The binder covers a surface of a bacterial GNAT family N-acetyltransferase that combines helices, loops and strands, with many aromatic side chains among polar and charged ones. It is a 65-residue minibinder with two helices and a C-terminal tail.

Target sequence: MIVRPATASDAGPIARVQVISWQEAYRGILPLEYLAGLSVYERQEIWAKSILQEMPKLLVAEIDGQVVGFLAMGPCRDDRAASSQHEIWAFYVEPARWSQGVGYRLWLASRDILVECGAGRISLWVIAGNERAIRFYRSAGFVPEAGSKKPFELGGVTLEEERYVWELA

Starting binder: MSAAASAAEDKYYTKLLKPYRKELRELKAEGSEEAKKKYKEVRKEYYAAVRKYFKNKDKEVYSQH

Predicted starting complex, target first:
Amino acid sequence: MIVRPATASDAGPIARVQVISWQEAYRGILPLEYLAGLSVYERQEIWAKSILQEMPKLLVAEIDGQVVGFLAMGPCRDDRAASSQHEIWAFYVEPARWSQGVGYRLWLASRDILVECGAGRISLWVIAGNERAIRFYRSAGFVPEAGSKKPFELGGVTLEEERYVWELA
Amino acid sequence: MSAAASAAEDKYYTKLLKPYRKELRELKAEGSEEAKKKYKEVRKEYYAAVRKYFKNKDKEVYSQH
Repeated sequence: MIVRPATASDAGPIARVQVISWQEAYRGILPLEYLAGLSVYERQEIWAKSILQEMPKLLVAEIDGQVVGFLAMGPCRDDRAASSQHEIWAFYVEPARWSQGVGYRLWLASRDILVECGAGRISLWVIAGNERAIRFYRSAGFVPEAGSKKPFELGGVTLEEERYVWELA
Repeated sequence: MSAAASAAEDKYYTKLLKPYRKELRELKAEGSEEAKKKYKEVRKEYYAAVRKYFKNKDKEVYSQH
């Protein structure tokens, strides 16, 4: 398994990993019609732009020449966030590769990059009911931020999200 | 999205964010104590610009899971 920065040719594979991961992870949470209508092409265009512009920064995990996971990272997107506050903007592993250490390898590589950039605090938002992701983040040393639960709209439904935080010791 | 619409989005990013990235790269390569101090100041401005540009970006793309 190789973890590396994304290149332009990875935009298609990244978009596929995102779509198939959403379709599996949010089955029973988001409407089936919404999940079935997700466009790989639309996401490929967005990730291609991100790769070209290097914001957010993207890492991919590769096994046997295939992209099986990716992570996008950048500054914390809160208004007036300190420059030491960073965020995981997107983080997915294809369902067939879950529980095989792919996510952990992506996290460690991203953590090291962000800490080198001056991160003292790394945050992310998790949808309520995604217990597999919650277990992963807790095992990686993230803790839920007290009072952070809030609603957000996705796919025509209201979901609840909660912020998880990792802090440099 | 048409090629013209994609180029318009690139214009906002390239005019607003790309100059900051170039300056940060140059300051880091210089490496003097004055350049290191300037780097931190420019990075703060760059991160503020990034937050503004991405503030209303669709959560269908930038969600964590």

Every structure and outcome here is computed, and no binding has been measured. Each mutant is built on the working design, the best so far, and compared with it. Mutations are always in the binder, and target residues are identified as such.

## Mutant 1: position 13

With phenylalanine in place of Tyr13, in the first helix, the design ranks about the same. Either ring lies against the target's Gln53, so the hydroxyl seems to matter little here. The starting sequence remains the working design.

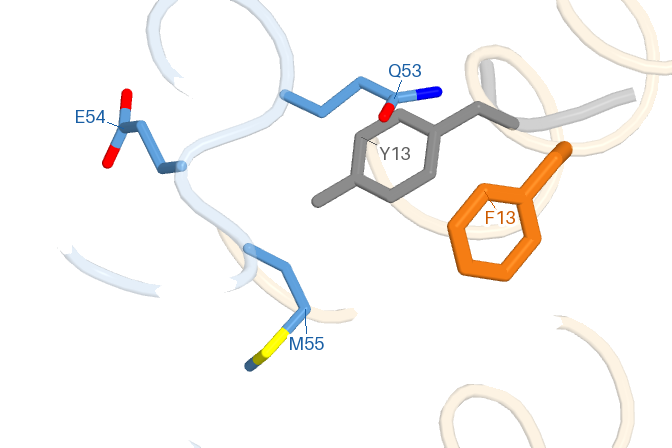
Phenylalanine (orange) in place of Tyr13 (gray), beside the target's Gln53, Glu54 and Met55 (blue). Throughout, dashed lines are the polar contacts of just the one model drawn; the text follows the consensus of the predictions, so the two can differ.

## Mutant 2: positions 47 and 54

Leucine in place of Tyr47 and serine in place of Phe54, both in the second helix, rank far lower. Tyr47 normally rests on the target's Pro75, Ser83 and His86, hydrogen-bonding to the histidine, while Phe54 covers the target's Met55, Pro56 and Trp89. Without these rings no reliable complex is predicted, though either loss could be responsible.

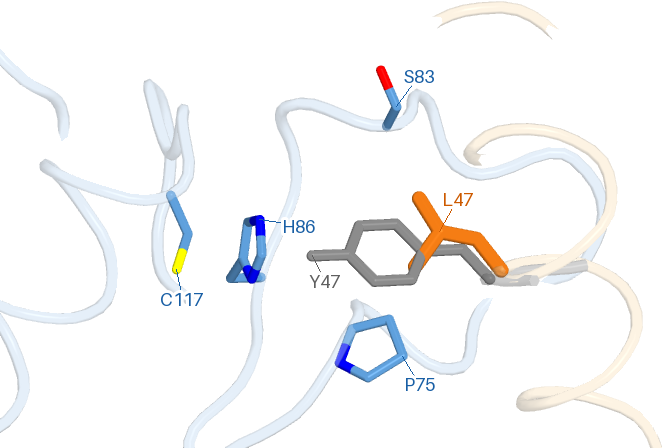
Leucine in place of Tyr47, near the target's Pro75, Ser83 and His86.

## Mutant 3: positions 43 and 63

Glutamine in place of Arg43, in the second helix, and glycine in place of Ser63, in the tail, give higher predicted affinity. Gln43 keeps the hydrogen bond to the target's Cys117 backbone and adds contact with its Ser83. Gly63 still pairs with the target's Trp89 backbone but gives up a bond to its Tyr92.

Elsewhere, the binder's Lys28 gains a salt bridge to the target's Glu116, while binder residues Lys55 and Gln64 lose polar contacts. The credit cannot be divided, and both mutations enter the working design.

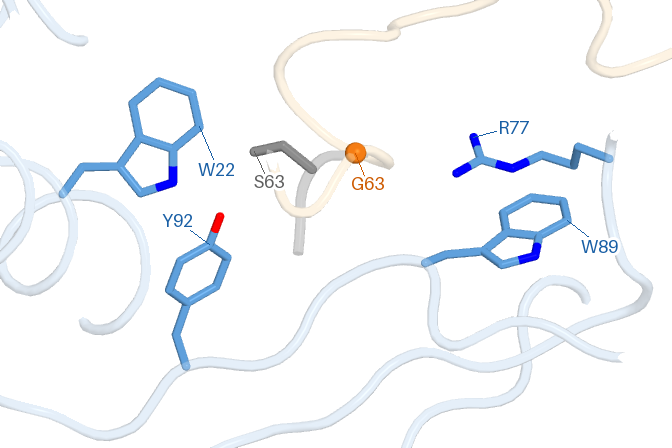
Glycine in place of Ser63, among the target's Trp22, Arg77, Trp89 and Tyr92.

## Mutant 4: positions 3, 39 and 64

This mutant has isoleucine in place of Ala3, phenylalanine in place of Tyr39 and histidine in place of Gln64, and it ranks lower. In the tail, His64 reaches the target's Ile127, Phe152 and Glu161, where glutamine only grazed the surface. However, Ile3 in the first helix loosens contact with the target's Glu45, and the binder's Lys28 and Asp58 lose contacts. Position 39, in the second helix, makes no lasting contact either way. Local gains need not improve the whole.

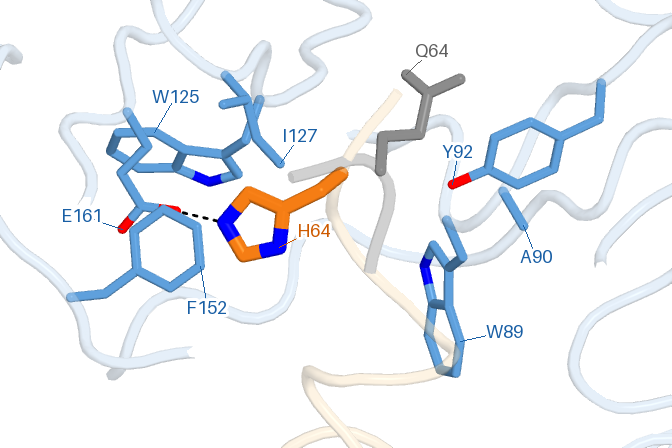
Histidine in place of Gln64, near the target's Ile127, Phe152 and Glu161.

## Mutant 5: positions 6, 57 and 64

Predicted affinity is essentially unchanged with glutamine in place of Ser6, proline in place of Lys57 and phenylalanine in place of Gln64. Phe64 nestles among the target's Trp22, Tyr26, Trp125, Ile127, Phe152 and Leu154, a natural setting for a nonpolar ring. Pro57, also in the tail, meets the target's Arg77, while first-helix Gln6 has no steady partner. Contacts lost by the binder's Tyr53, Asp58 and Glu60 may offset these gains, and the mutant is set aside.

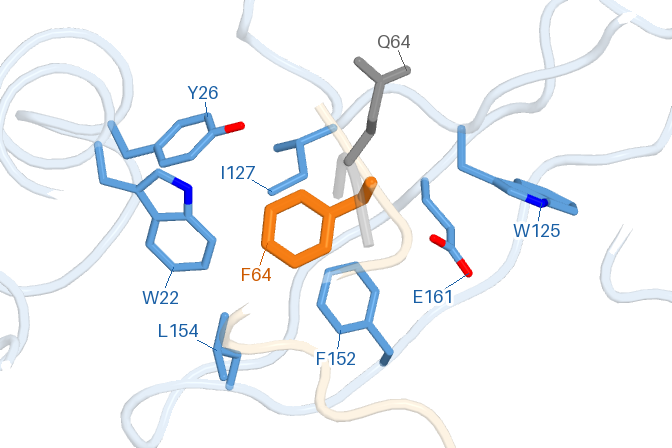
Phenylalanine in place of Gln64, among the target's Trp22, Tyr26, Trp125 and Phe152.

## Mutant 6: positions 43 and 65

Arginine in place of Gln43, with tyrosine in place of His65, lowers predicted affinity. The terminal tyrosine packs against the target's Phe91, Val126 and Tyr137, but the backbone bond to its Tyr26 disappears. Restoring arginine removes the contact with the target's Ser83, and the salt bridge from the binder's Lys28 goes too. This fits a preference for Gln43 without proving one.

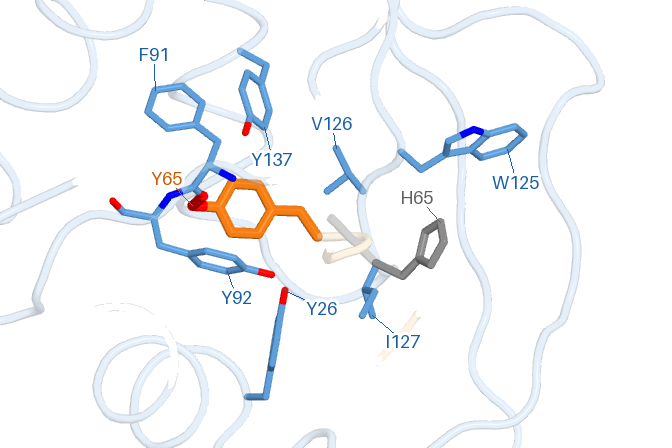
Tyrosine in place of His65, near the target's Phe91, Val126 and Tyr137.

## Mutant 7: positions 47 and 50

Phenylalanine in place of Tyr47 and glutamate in place of Val50 rank far lower, with no dependable binding mode. Phenylalanine lacks the hydroxyl to bond with the target's His86. Glutamate brings a charge to the spot where second-helix Val50 sits against the target's Met55, Pro75 and Trp89. Burying that charge is probably costly, but the effects are not separated.

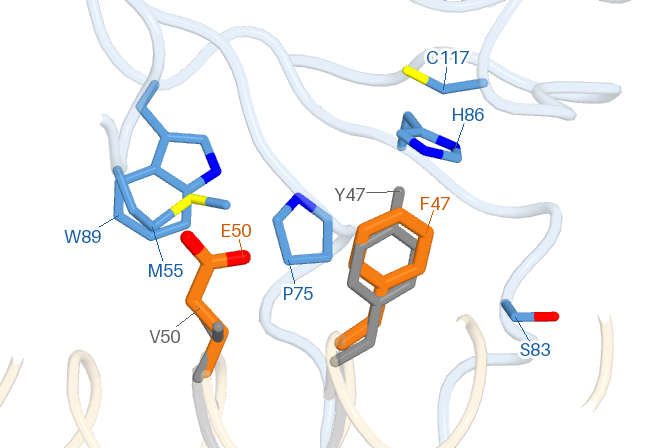
Phenylalanine in place of Tyr47 and glutamate in place of Val50, laid onto the earlier pose near the target's Met55, His86 and Trp89.

## Mutant 8: positions 4, 46 and 47

With glutamate in place of Ala4, isoleucine in place of Tyr46 and leucine in place of Tyr47, predicted affinity is far lower. Ala4, early in the first helix, only brushes the target. The likelier cause lies in the second helix, which loses both the ring resting on the target's Met55 and the ring bonded to its His86. The complex becomes too uncertain to read new contacts.

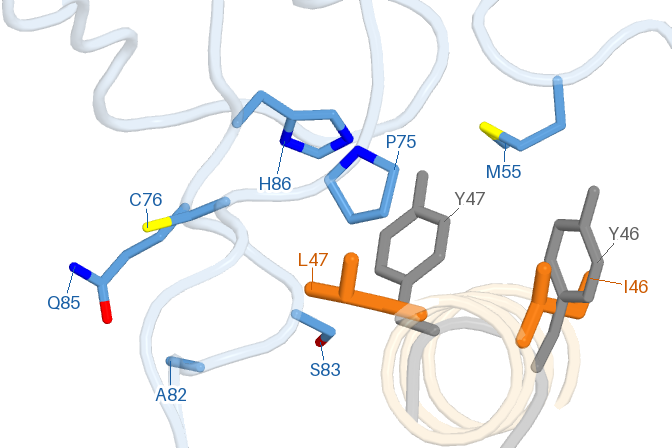
Isoleucine in place of Tyr46 and leucine in place of Tyr47, laid onto the earlier pose near the target's Met55, Pro75 and His86.

## Mutant 9: positions 4 and 47

Isoleucine in place of Ala4 and valine in place of Tyr47 also rank far lower, and the binder has no convincing placement. Valine is short, cannot hydrogen-bond through its side chain to the target's His86, and is less suited to a helix. Crowding by Ile4 near the target's Ala48 and Leu52 cannot be excluded.

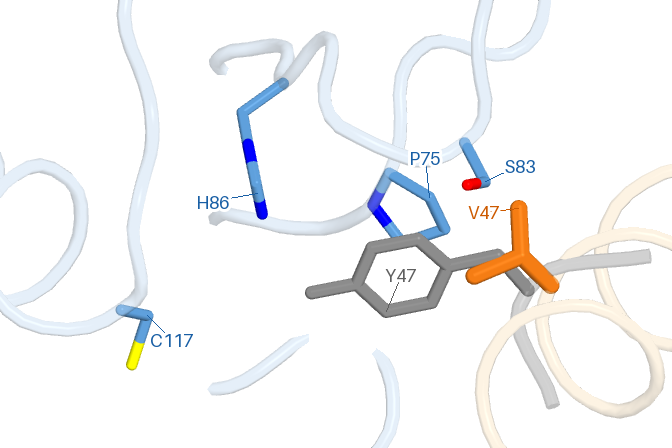
Valine in place of Tyr47, near the target's Pro75, Ser83 and His86.

## Mutant 10: positions 47 and 51

Predicted affinity is far lower with leucine in place of Tyr47 and glutamate in place of Arg51. In the working design, Arg51 extends from the second helix to hydrogen-bond with the backbone of the target's Cys76 and Ala81. Glutamate cannot donate those bonds and may be repelled by the target's nearby Asp78 and Asp79. No trustworthy pose emerges, though Tyr47's removal might explain that alone.

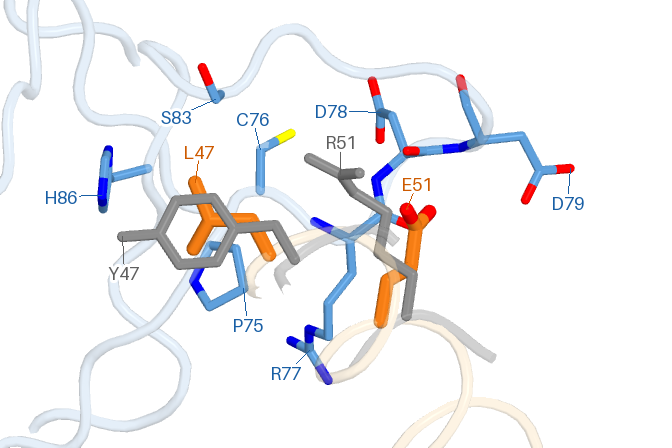
Leucine in place of Tyr47 and glutamate in place of Arg51, laid onto the earlier pose near the target's Cys76, Asp78 and His86.

## Mutant 11: positions 13 and 21

Lysine in place of Tyr13 and lysine in place of Arg21, both in the first helix, rank lower. Lys13 scarcely reaches the target's Gln53, which tyrosine both covered and hydrogen-bonded. Lys21 keeps a bond to that residue's backbone but loses the salt bridge to the target's Glu54. Conserving a charge does not guarantee conserving its contacts.

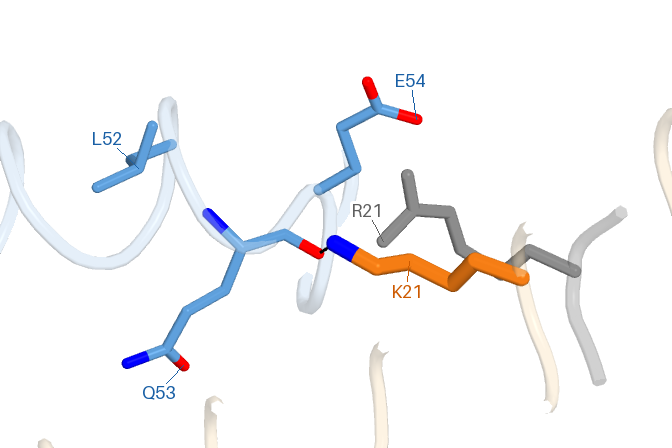
Lysine in place of Arg21, beside the target's Leu52, Gln53 and Glu54.

## Mutant 12: position 46

Methionine in place of Tyr46 gives far lower predicted affinity. This single change is enough to leave the binder without a well-defined pose. Tyrosine lies against the target's Met55, and a flexible chain apparently cannot replace its broad, rigid face. The ring may also support the binder's own fold.

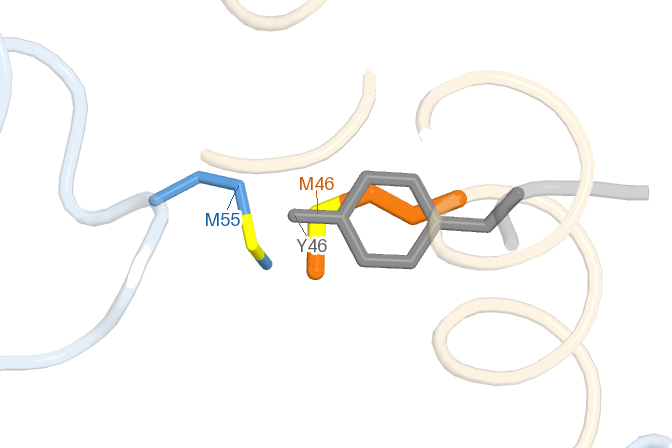
Methionine in place of Tyr46, beside the target's Met55.

## Mutant 13: positions 10, 28 and 46

Combining glutamine in place of Asp10, asparagine in place of Lys28 and isoleucine in place of Tyr46 ranks far lower. The first two mutations remove first-helix charges that pair with the target's Lys49 and Glu116, respectively. No reliable complex remains, but since replacing Tyr46 can do that alone, the value of those salt bridges stays uncertain.

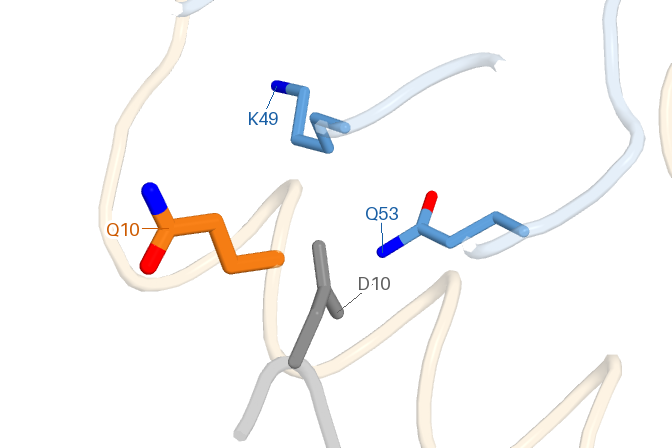
Glutamine in place of Asp10, near the target's Lys49 and Gln53.

## Mutant 14: position 64

On its own, phenylalanine in place of Gln64 ranks level with the working design. The ring again fills the target's pocket around Trp22, Tyr26 and Trp125, while the binder's Lys28 and Asp58 lose contacts. The extra packing is evidently not sufficient for a gain, and Gln64 stays for now.

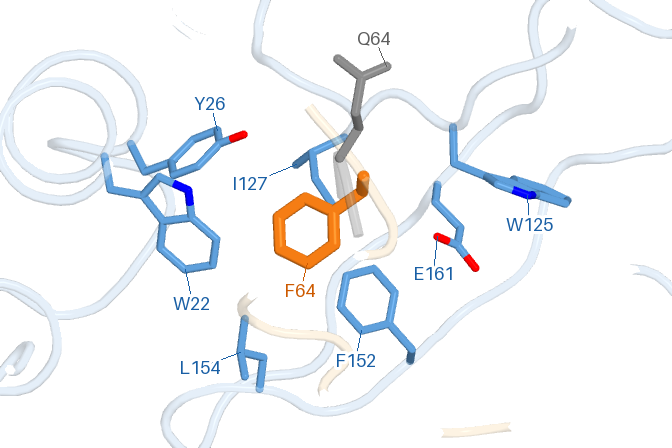
Phenylalanine in place of Gln64, near the target's Trp22, Trp125, Ile127 and Leu154.

## Mutant 15: positions 21, 47 and 63

Glutamine in place of Arg21, aspartate in place of Tyr47 and serine in place of Gly63 lower predicted affinity. Gln21 loses the salt bridge to the target's Glu54, which the binder's Arg25 takes up. Asp47 touches only the target's Pro75, and Ser63 trades a backbone bond with the target's Trp89 for one with its Tyr92. A pose survives, so Tyr47 is not strictly required. The contacts do not explain why this mutant fares less badly than others lacking it.

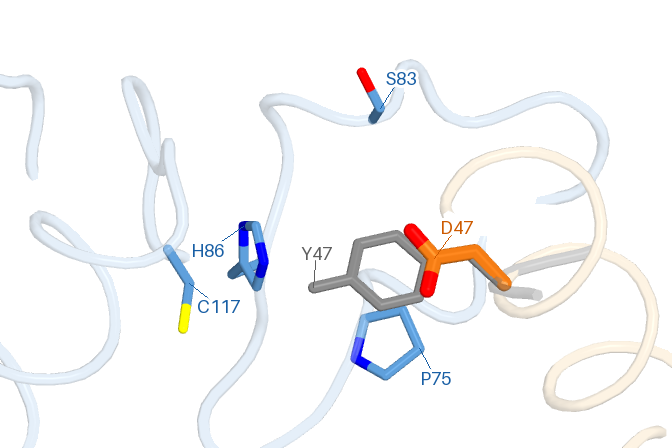
Aspartate in place of Tyr47, near the target's Pro75, Ser83 and His86.

## Mutant 16: positions 4, 47 and 65

With tyrosine in place of Ala4, isoleucine in place of Tyr47 and leucine in place of His65, the design ranks far lower. Its position on the target is unresolved. Isoleucine cannot reproduce the hydrogen bond to the target's His86, though added bulk at position 4 or a nonpolar side chain at the tail's tip may contribute.

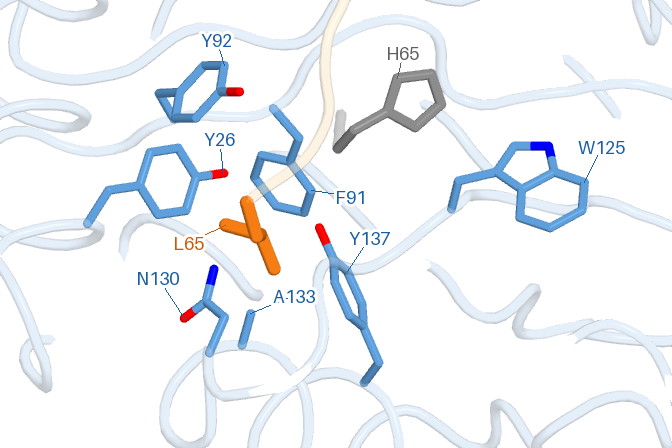
Leucine in place of His65, laid onto the earlier pose near the target's Tyr26, Phe91 and Tyr137.

## Mutant 17: positions 6, 58 and 64

Glutamine in place of Ser6, asparagine in place of Asp58 and phenylalanine in place of Gln64 raise predicted affinity. Phe64 occupies its aromatic pocket, and the binder's His65 now pairs backbone to backbone with the target's Ile127. Gln6 has no steady target contact, and Asn58, in the tail, loses aspartate's contact with the target's Ile46.

Phe64 brings no gain alone or alongside Gln6 and Pro57, so neutralizing position 58 may help the tail settle, although that mutation is never tested separately. All three join the working design.

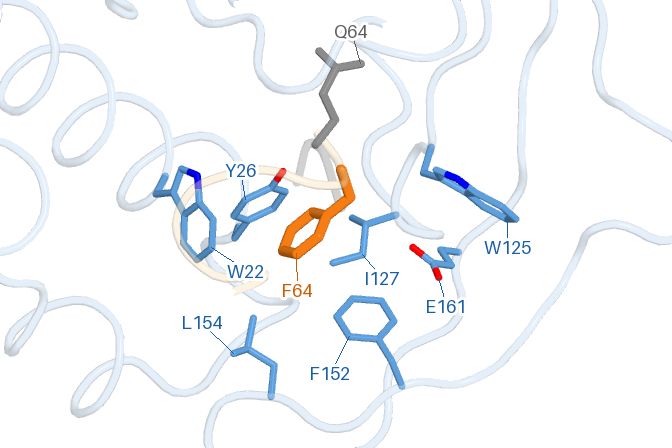
Phenylalanine in place of Gln64, among the target's Tyr26, Trp125, Ile127 and Phe152.

## Mutant 18: position 19

Lysine in place of Pro19 ranks higher and is carried forward. Neither residue makes lasting contact with the target. Proline interrupts helical hydrogen bonding, so replacing it plausibly steadies the first helix. Elsewhere, the binder's Thr14 gains packing against the target's Gln53, and its Arg51 adds a bond to the target's Asp78 backbone.

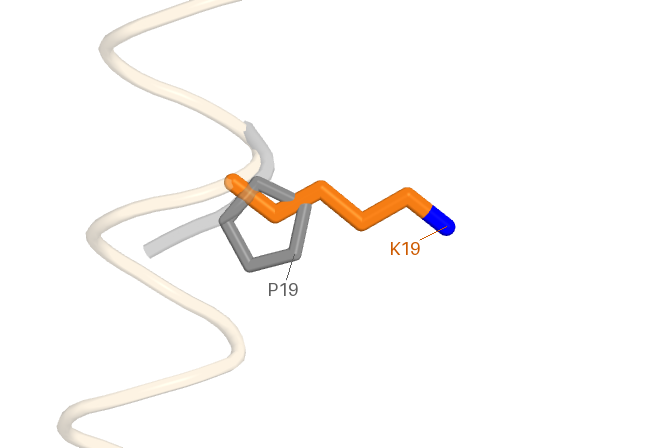
Lysine in place of Pro19, with no target residue close enough to draw.

## Mutant 19: positions 21 and 60

With proline in place of Arg21 and tyrosine in place of Glu60, predicted affinity is lower. The binder shifts on the target. Pro21 still touches the target's Glu54 but cannot form a salt bridge, and it may distort the first helix. In the tail, Tyr60 leans on the target's Ile46, abandoning glutamate's hydrogen bond to the target's Tyr34. Neither mutation is kept.

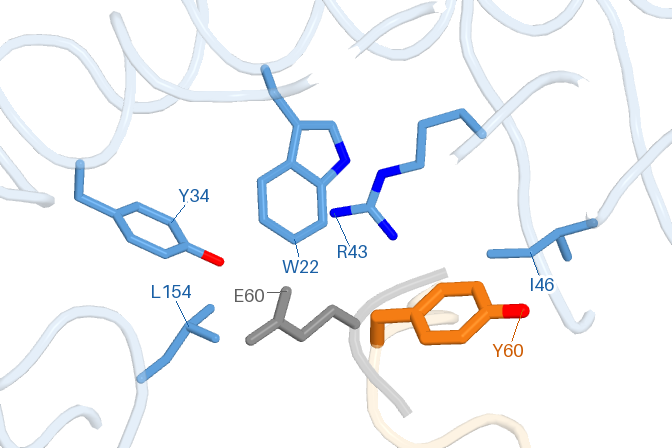
Tyrosine in place of Glu60, near the target's Tyr34, Arg43 and Ile46.

## What the predictions favor

The best design is mutant 18, which ranks far higher than the start and has a confidently predicted interface. It carries Gln6, Lys19, Gln43, Asn58, Gly63 and Phe64.

Final binder: MSAAAQAAEDKYYTKLLKKYRKELRELKAEGSEEAKKKYKEVQKEYYAAVRKYFKNKNKEVYGFH

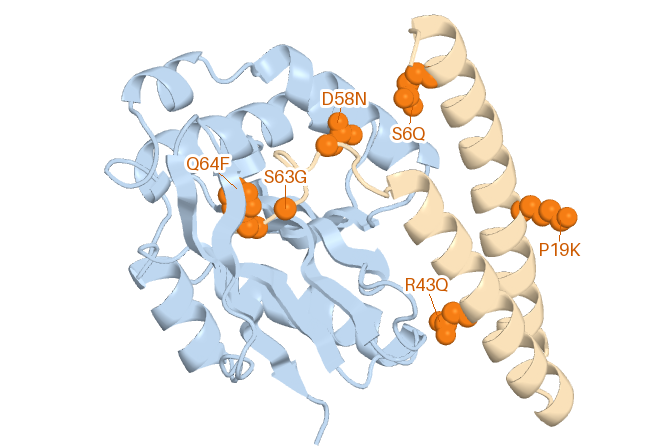
The final complex, with the target pale blue, the binder pale orange and side chains that differ from the start as orange spheres.

The predictions favor an aromatic and nonpolar face on the binder's second helix. Tyr46, the best-isolated requirement, rests on the target's Met55, while Val50 and Phe54 extend the packing toward the target's Trp89. Tyr47 offers both a ring and a hydrogen bond to the target's His86, and every mutant lacking it ranks lower, though all carry other mutations.

Around this core, the favored design uses polar side chains. Arg51 and Gln43 donate hydrogen bonds to the target's backbone, and Asp10, Arg21 and Lys28 complement the target's Lys49, Glu54 and Glu116. In the tail, Glu60 bonds to the target's Tyr34, Val61 and Tyr62 pack against its Trp47, and His65 pairs with its strand backbone. Phe64 suits the aromatic pocket but accompanies a predicted gain only together with Gln6 and Asn58.

The predictions argue against aliphatic replacements for Tyr46 or Tyr47, proline within the first helix and, more tentatively, negative charge at positions 50 and 51.